Q: A tyrosine sits in a loop beside the helices of this site, on a DUF86 domain-containing protein from Subtercola boreus. The target sequence is: MCSTPRDCAVNPEAREAERWERVDRTLEEVLDRLTQLEALGVRGRAQFDDESTLISLAAHSLLIQVGEAAKDLPEAFRSQHGQVSWKSLIGIRDRAAHLYNLIDWDVIFTTIVRDIPRDRAAVETIVRERGARPGI

The starting minibinder, of 90 residues, is: RRRRRRLSPAERRARDRIFDALADYQRARLVGPSSPDDERELRRLARRLKAAIDDFLAEVEATLAAATDPDERADLEATLRFYRRNRRKL

Structure prediction before any mutation:
């Protein structure tokens, strides 16, 4: 909620700016998490499978974080940027966060190496384009 | 069709501490320690991660102790097994 309801109700420019700042912070978080996921995938399947590296735990945690951040974005924003697979990111987060006994590590690794780089590049483009448009 | 359990505020806070600790640990690990100072930092980050996992396990155990719903109990038990297994790798 805005720090004062009066400020939000009578100053729509300040309220709008806060909303877009939250979106941009969330996008930067998504980009950072996807970048970390991509880096884990690049290290290869052998390291992912090696329990002592904890890479699979990190990937699991990052997928939850990305999905939660994606869910926090306004639905209208997600609809306007369908080049990112928002529904897939949210869906895999739901499975990872709530179905620990059904984690399919093959699917997790495949997602990281096949799908995540595409979504990371798309989010990076969105972040760049928003930064290039002052006042948007 | 199975209902998804929501984390309590305490469980969520503890889980988020795992996420923070794990991110720091993995960043240091992926860069690779190149000095005795780096090795000491990596060990410190591992201890912080262990502590965060132990705190989360304690919260989940407390929730399990009070839970009566069989599906909820199964979810909590699976959560405990997952983090205990990973904890042992540290």
């Amino acid at each position: 909620m805005c720090s004062t309801p009066r400020d939000c109700a009578v100053n729509p420019e300040a309220r709008e700016a806060e909303r877009w700042e939250r979106v941009d912070r969330t996008l930067e978080e998504v980009l950072d998490r996807l970048t970390q996921l991509e880096a884990l995938g690049v290290r290869g399947r052998a390291q992912f499978d090696d329990e002592s590296t904890l890479i699979s735990l990190a990937a699991h945690s990052l997928l939850i974080q990305v999905g939660e951040a994606a869910k926090d974005l306004p639905e209208a924003f997600r609809s306007q940027h369908g080049q990112v697979s928002w529904k897939s990111l949210i869906g895999i987060r739901d499975r990872a966060a709530h179905l620990y006994n059904l984690i399919d590590w093959d699917v997790i690794f495949t997602t990281i190496v096949r799908d995540i780089p595409r979504d990371r590049a798309a989010v990076e483009t969105i972040v760049r384009e928003r930064g290039a448009r002052p006042g948007i | 069709r199975r209902r998804r359990r929501r984390l309590s505020p305490a469980e969520r806070r503890a889980r988020d501490r795992i996420f923070d600790a794990l991110a720091d640990y993995q960043r240091a690990r992926l860069v690779g320690p190149s000095s005795p100072d780096d090795e000491r930092e990596l060990r410190r980050l591992a201890r912080r991660l262990k502590a965060a996992i132990d705190d989360f396990l304690a919260e989940v155990e407390a929730t399990l102790a009070a839970a009566t719903d069989p599906d909820e109990r199964a979810d909590l038990e699976a959560t405990l097994r997952f983090y205990r297994r990973n904890r042992r790798k540290l």

How do they meet?

A: Binder helix 3 lies against that tyrosine, target Tyr100, while helix 1 runs along target Leu57 to Glu68. All structures and binding effects here are computed predictions, not experimental findings. Each step makes replacements in the incumbent, the best binder so far.

Q: Arg15 in helix 1 forms a salt bridge with target Glu68, and Asn86 in helix 3 touches target Leu57. Can Arg15→Ser with Asn86→Ser out-bind the start?

A: No, it is predicted to fall far short, with no reliable placement. Serine may be too short for either contact, though the two effects cannot be separated.

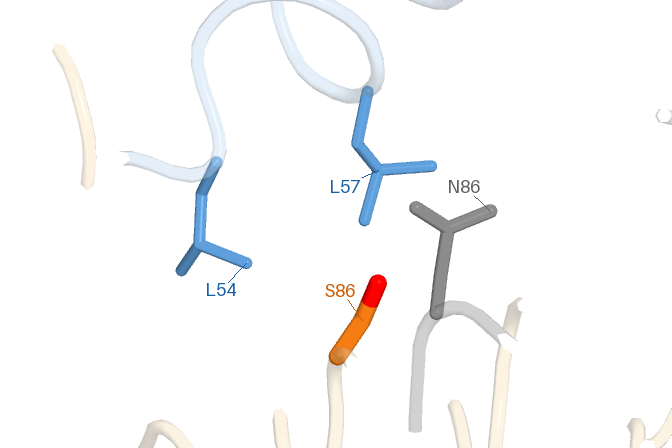
Asn86→Ser near target Leu54 and Leu57, with the old side chain gray, the new one orange and target residues blue. Each close-up shows one of several predicted models, with close polar atoms joined by dashes; the description keeps to bonds found in a majority of the models.

Q: Arg27 in helix 1 grazes target Gln36. Does Arg27→Leu loosen the hold?

A: Yes, the modelled hold is greatly reduced, and no dependable pose emerges. So faint a contact does not explain the loss.

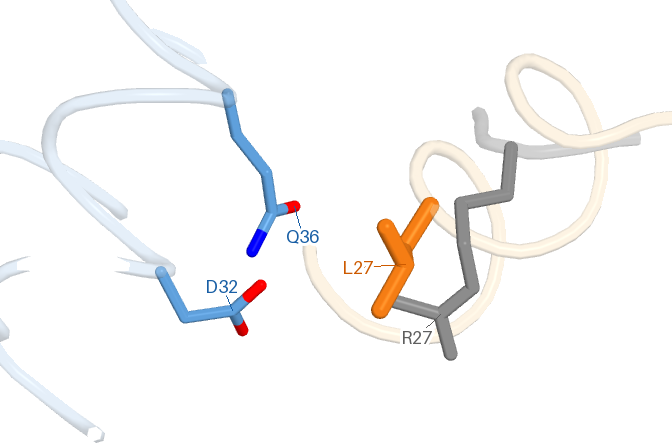
Arg27→Leu near target Asp32 and Gln36.

Q: Phe19 in helix 1 rests on target Ser61, Ile64 and Gln65. In helix 3, Ala78 meets target Asn101, and Phe82 meets target Leu57, His60, Tyr100, Ile103 and Trp105. Before I order Phe19→Arg, Ala78→Gln and Phe82→Leu together, do they hurt?

A: Yes, predicted binding suffers badly, and placement is uncertain. Losing two aromatic rings plausibly strips away packing, but no single replacement can be blamed.

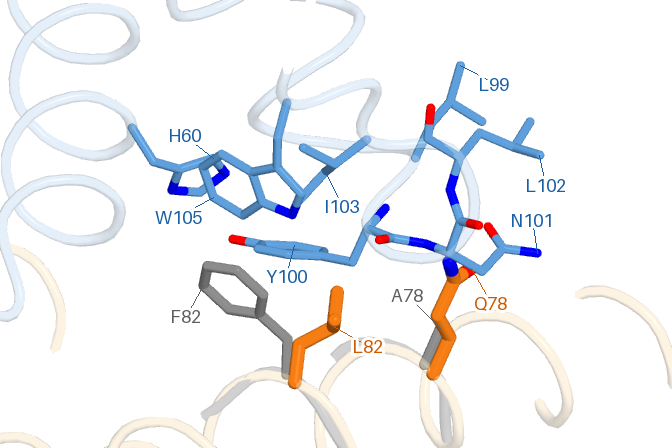
Phe82→Leu and Ala78→Gln, overlaid on the incumbent's pose, near target Tyr100, Asn101 and Trp105.

Q: Arg4, in the opening loop, pairs with target Asp94 and touches His98. Can Arg4→Lys, with Arg27→Phe beside target Gln36 and Ala78→Met beside target Asn101, beat the incumbent?

A: No, it falls far short in the prediction, without a convincing pose. Methionine might crowd the target loop, but the cause is unresolved.

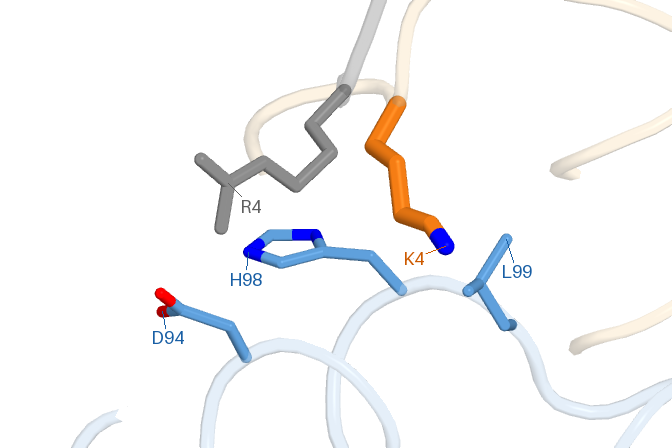
Arg4→Lys, overlaid on the incumbent's pose, near target Asp94 and His98.

Q: Arg12 in helix 1 pairs with target Glu68 but sits near the like-charged target Arg93. Does Arg12→Lys with Arg4→Lys weaken the hold?

A: No, the predicted hold is about the same, so the start remains the incumbent. Lys4 keeps the bridge to target Asp94 but nears Arg93, Lys12 only brushes target Glu68, and binder Asp16 approaches that glutamate. The Arg12 bridge seems dispensable.

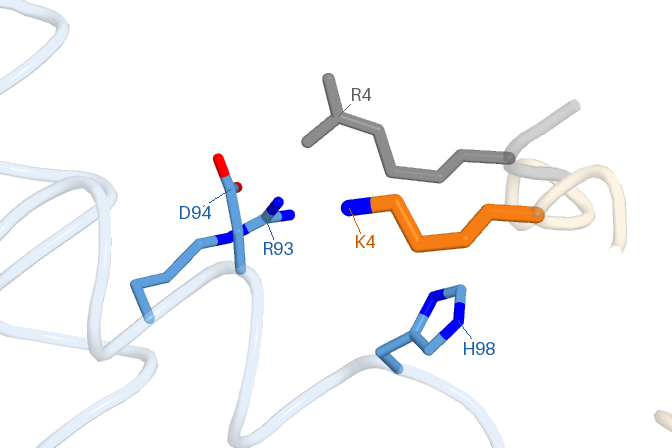
Arg4→Lys near target Arg93, Asp94 and His98.

Q: In helix 1, Gln26 hydrogen-bonds to the target backbone at Thr53 and Leu54, Arg29 does so at Ser52 and Thr53, and Glu11 has no lasting contact. Would Glu11→Leu, Gln26→Tyr and Arg29→Ile hurt binding?

A: Yes, computed binding suffers greatly, with no trustworthy pose. Lost hydrogen bonds may contribute, as may an exposed leucine.

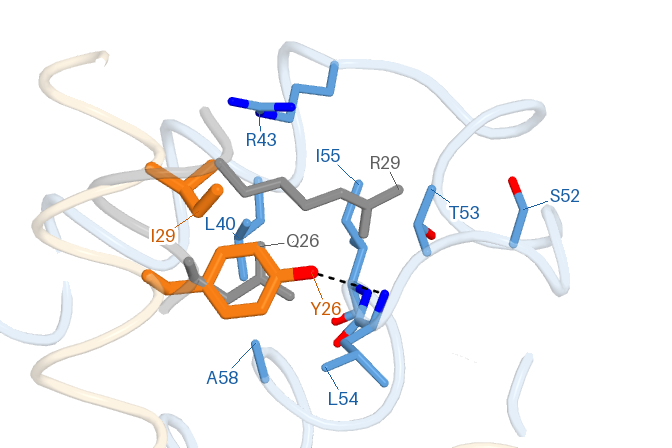
Gln26→Tyr and Arg29→Ile near target Ser52, Thr53 and Leu54.

Q: Can Gln26→Tyr and Arg29→Ile out-bind the incumbent when joined instead by Ala74→Arg, at a helix 3 position free of the target?

A: No, this is predicted to fall short. Tyr26 lies against target Leu54, Ile55 and Ala58, while Ile29 and Arg74 make no stable contact. The new packing apparently fails to repay the lost hydrogen bonds.

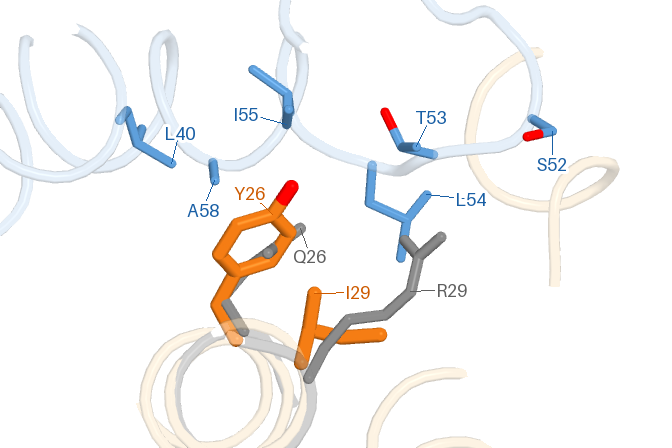
Gln26→Tyr and Arg29→Ile near target Leu54, Ile55 and Ala58.

Q: Does Phe19→Trp alone, over target Ser61, Ile64 and Gln65, reduce the hold?

A: Yes, the expected hold drops sharply, and the binder finds no clear placement. The double ring is probably too bulky against this target helix.

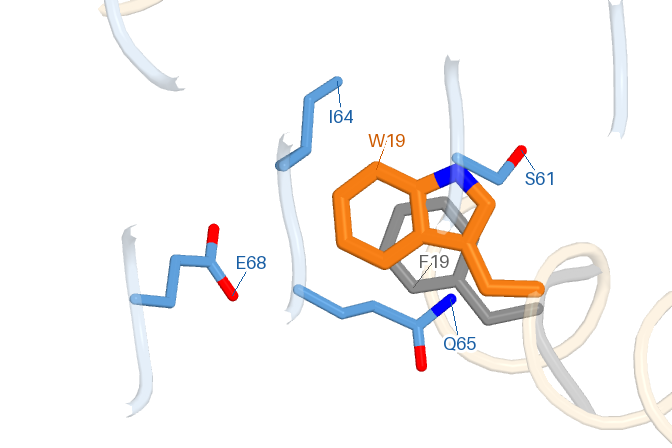
Phe19→Trp near target Ser61, Ile64 and Gln65.

Q: Gln26 touches target Ala58 besides making its backbone hydrogen bonds. Before I order Gln26→Ala, does it hurt?

A: No, it is predicted to help, and this becomes the incumbent. Ala26 meets target Ile55, binder Leu22 reaches target Leu54, and binder Asp20 pairs with target Arg33. A small side chain may let helix 1 settle better, outweighing lost contacts with target Asn101 and Trp105 and the approach of binder Asp16 to target Glu68.

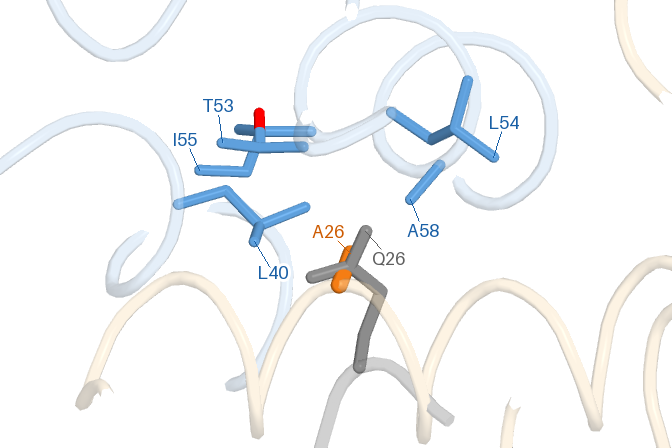
Gln26→Ala near target Thr53, Leu54, Ile55 and Ala58.

Q: Leu22 in helix 1 now covers target Leu54, Leu57 and Ala58, and Arg27 hydrogen-bonds to target Gln36. Can Leu22→Val with Arg27→Leu out-bind this incumbent?

A: Yes, in the prediction it can, and both carry forward. Val22 keeps target Leu57 and Ala58, and Leu27 lies against target Gln36 and Leu40. Helix 3 regains target Asn101 and Trp105, and binder Tyr83 hydrogen-bonds to target Tyr100. Since Arg27→Leu alone fares badly in the starting design, its value probably depends on smaller neighbors at 22 or 26.

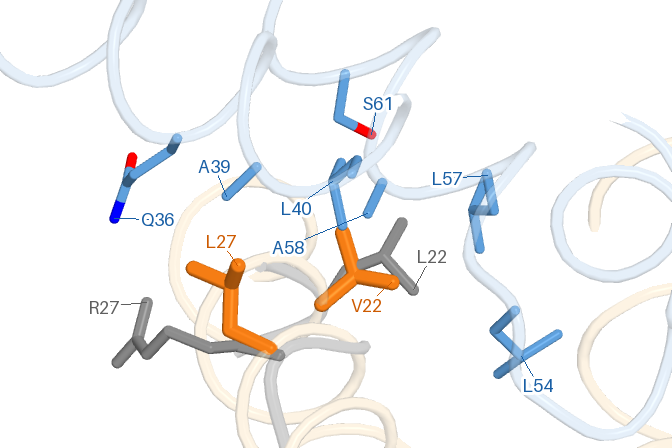
Leu22→Val and Arg27→Leu near target Gln36, Leu40, Leu57 and Ala58.

Q: Arg4 now touches target His98, Phe19 still sits on target Ser61, Ile64 and Gln65, and Lys89 in helix 3 meets target Glu51 and Leu54. Do Arg4→Phe, Phe19→Thr and Lys89→Leu loosen the hold?

A: No, the modelled hold becomes firmer, and all three enter the incumbent. Phe4 rests on target Ala97 and Tyr100, Thr19 on target Ser61, Leu62 and Gln65, and Leu89 keeps the lysine's partners. Binder Arg2 gains a backbone hydrogen bond with target His98, and binder Leu27 reaches target Ala39. Added nonpolar packing may explain the gain, though no replacement earns it alone.

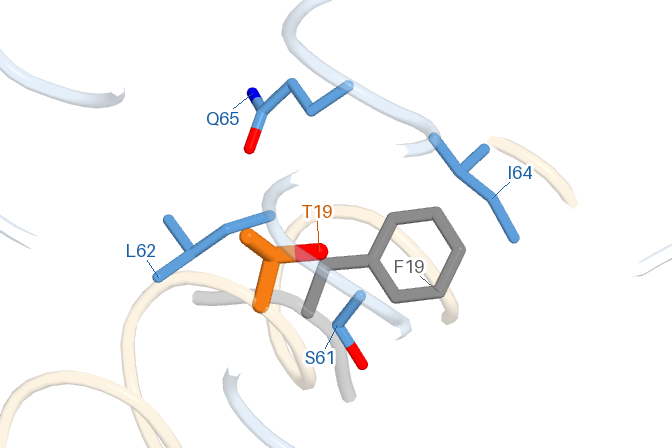
Phe19→Thr near target Ser61, Leu62, Ile64 and Gln65.

Q: Thr19 has those three partners, and Asn86 now touches target Leu54 and Leu57. Would Thr19→Phe with Asn86→Glu hurt?

A: Yes, predicted binding suffers. Phe19 trades target Leu62 for Ile64, Glu86 keeps only target Leu57, and contacts of binder Arg2, Ala26 and Leu27 with target His98, Ile55 and Ala39 lapse. A carboxylate may be poorly suited beside two leucines.

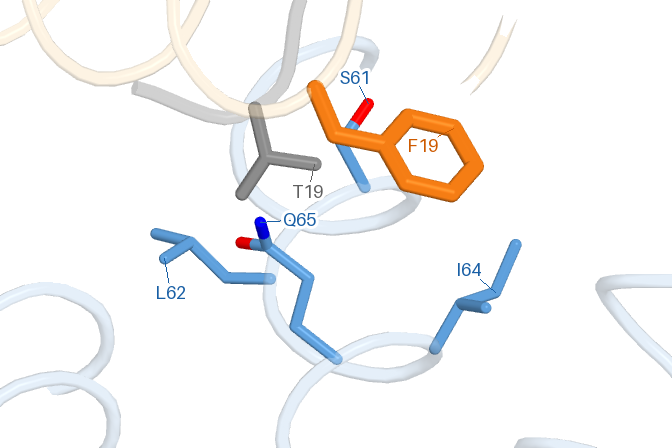
Thr19→Phe near target Ser61, Leu62, Ile64 and Gln65.

Q: Thr63 in helix 2 has no regular target partner. Can Thr19→Phe with Thr63→Ser beat the incumbent?

A: No, the prediction is roughly a tie, and the incumbent stays. Phe19 again meets target Ile64, the same three contacts lapse, and Ser63 stays free. This suggests that phenylalanine is tolerated and that Glu86 is the likelier liability in the previous step.

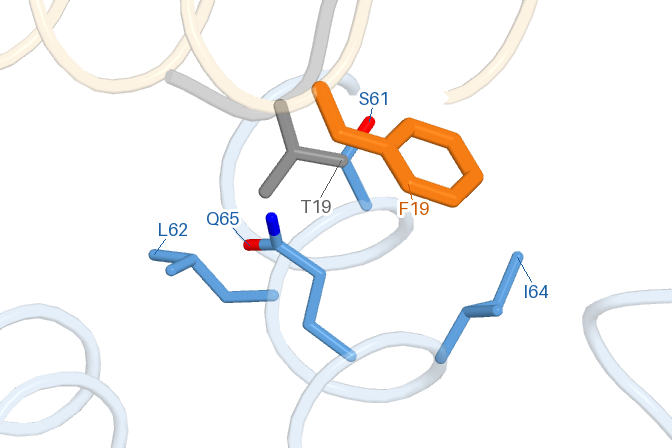
Thr19→Phe beside target Ser61, Leu62, Ile64 and Gln65.

Q: Ala23 in helix 1 touches target Leu62, and Arg85 in helix 3 pairs with target Glu51. Do Ala23→Asn and Arg85→Ala reduce the hold?

A: Yes, the computed hold is reduced. Asn23 meets target Gln36 instead, binder Leu27 loses target Gln36 and Ala39, and Ala85 makes no contact. Either crowding at 23 or the missing salt bridge could be responsible.

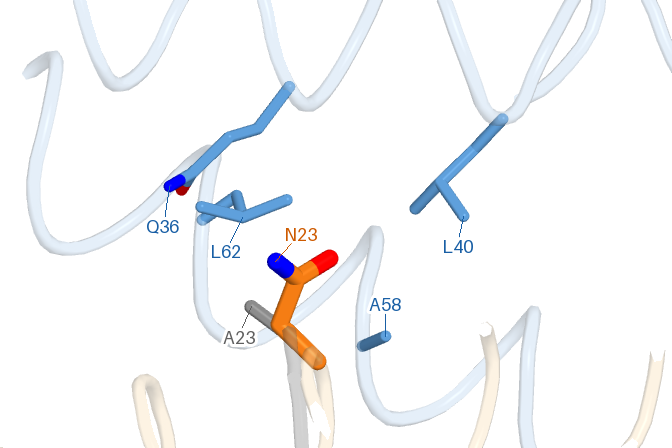
Ala23→Asn near target Gln36, Leu40 and Leu62.

Q: Before I order Thr19→Gln, at the position facing target Ser61, Leu62 and Gln65, does it hurt?

A: Yes, predicted binding suffers greatly. Gln19 keeps target Ser61 and Gln65 but loses Leu62 without gaining Ile64. A flexible polar side chain may lack the nonpolar contact that threonine and phenylalanine each find, though that hardly explains the size of the drop.

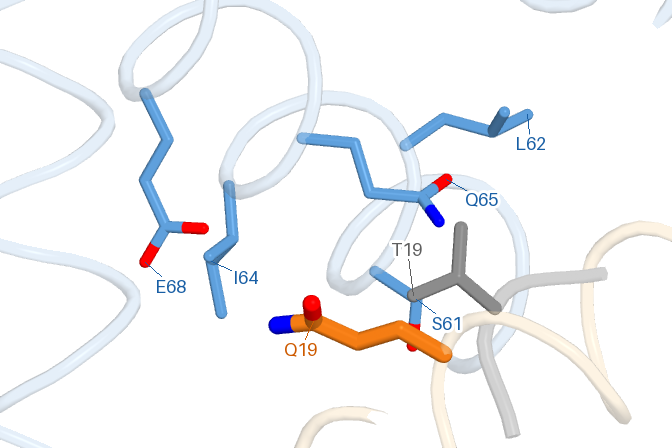
Thr19→Gln near target Ser61, Leu62 and Gln65.

Q: Glu39 in helix 2 makes no lasting contact. Can Glu39→Arg, with Thr19→Phe by target Leu62 and Asn86→Glu by target Leu54 and Leu57, out-bind the incumbent?

A: No, it is predicted to fall far short. Phe19 and Glu86 make the same contacts as when paired earlier, and Arg39 makes none. Glu39→Arg appears to deepen the loss, for reasons the contacts do not reveal.

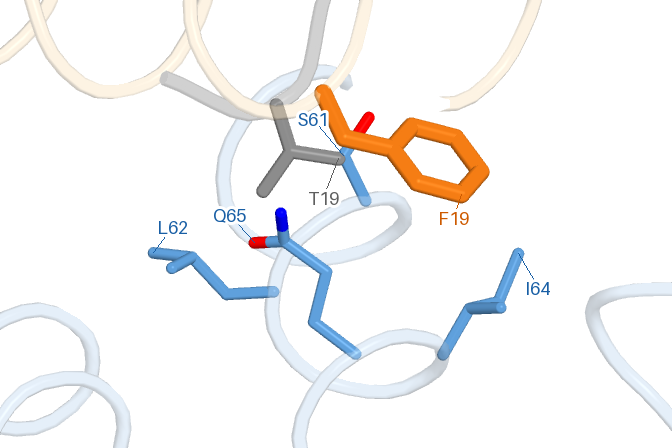
Thr19→Phe among target Ser61, Leu62, Ile64 and Gln65.

Q: Which design is best overall?

A: The one carrying Arg4→Phe, Phe19→Thr, Leu22→Val, Gln26→Ala, Arg27→Leu and Lys89→Leu. It is predicted to bind far better than the start, with a confidently modelled interface. Its sequence is: RRRFRRLSPAERRARDRITDAVADYALARLVGPSSPDDERELRRLARRLKAAIDDFLAEVEATLAAATDPDERADLEATLRFYRRNRRLL

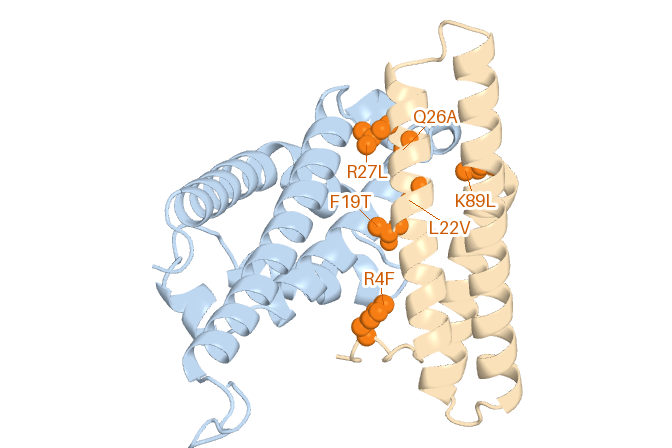
The whole final complex, with the target pale blue, the binder pale orange and side chains that differ from the start as orange spheres.

Q: What does this target want from a binder?

A: The predictions favor a compact, largely nonpolar face on helix 1: Val22, Ala23 and Ala26 against target Ile55, Leu57, Ala58 and Leu62, and, in that setting, Leu27 against target Leu40. Binder position 19 accepts threonine or phenylalanine. Binder Phe4, Phe82 and Tyr83 gather aromatic rings around target Tyr100, while uncharged Asn86 and Leu89 cover target Leu54. Binder Arg15, Asp20 and Arg85 supply opposite charges to target Glu68, Arg33 and Glu51, although no step isolates those bridges.

The predictions disfavor tryptophan or glutamine at binder position 19 and, less certainly, glutamate at 86, arginine at 39 and larger side chains at 23 and 26.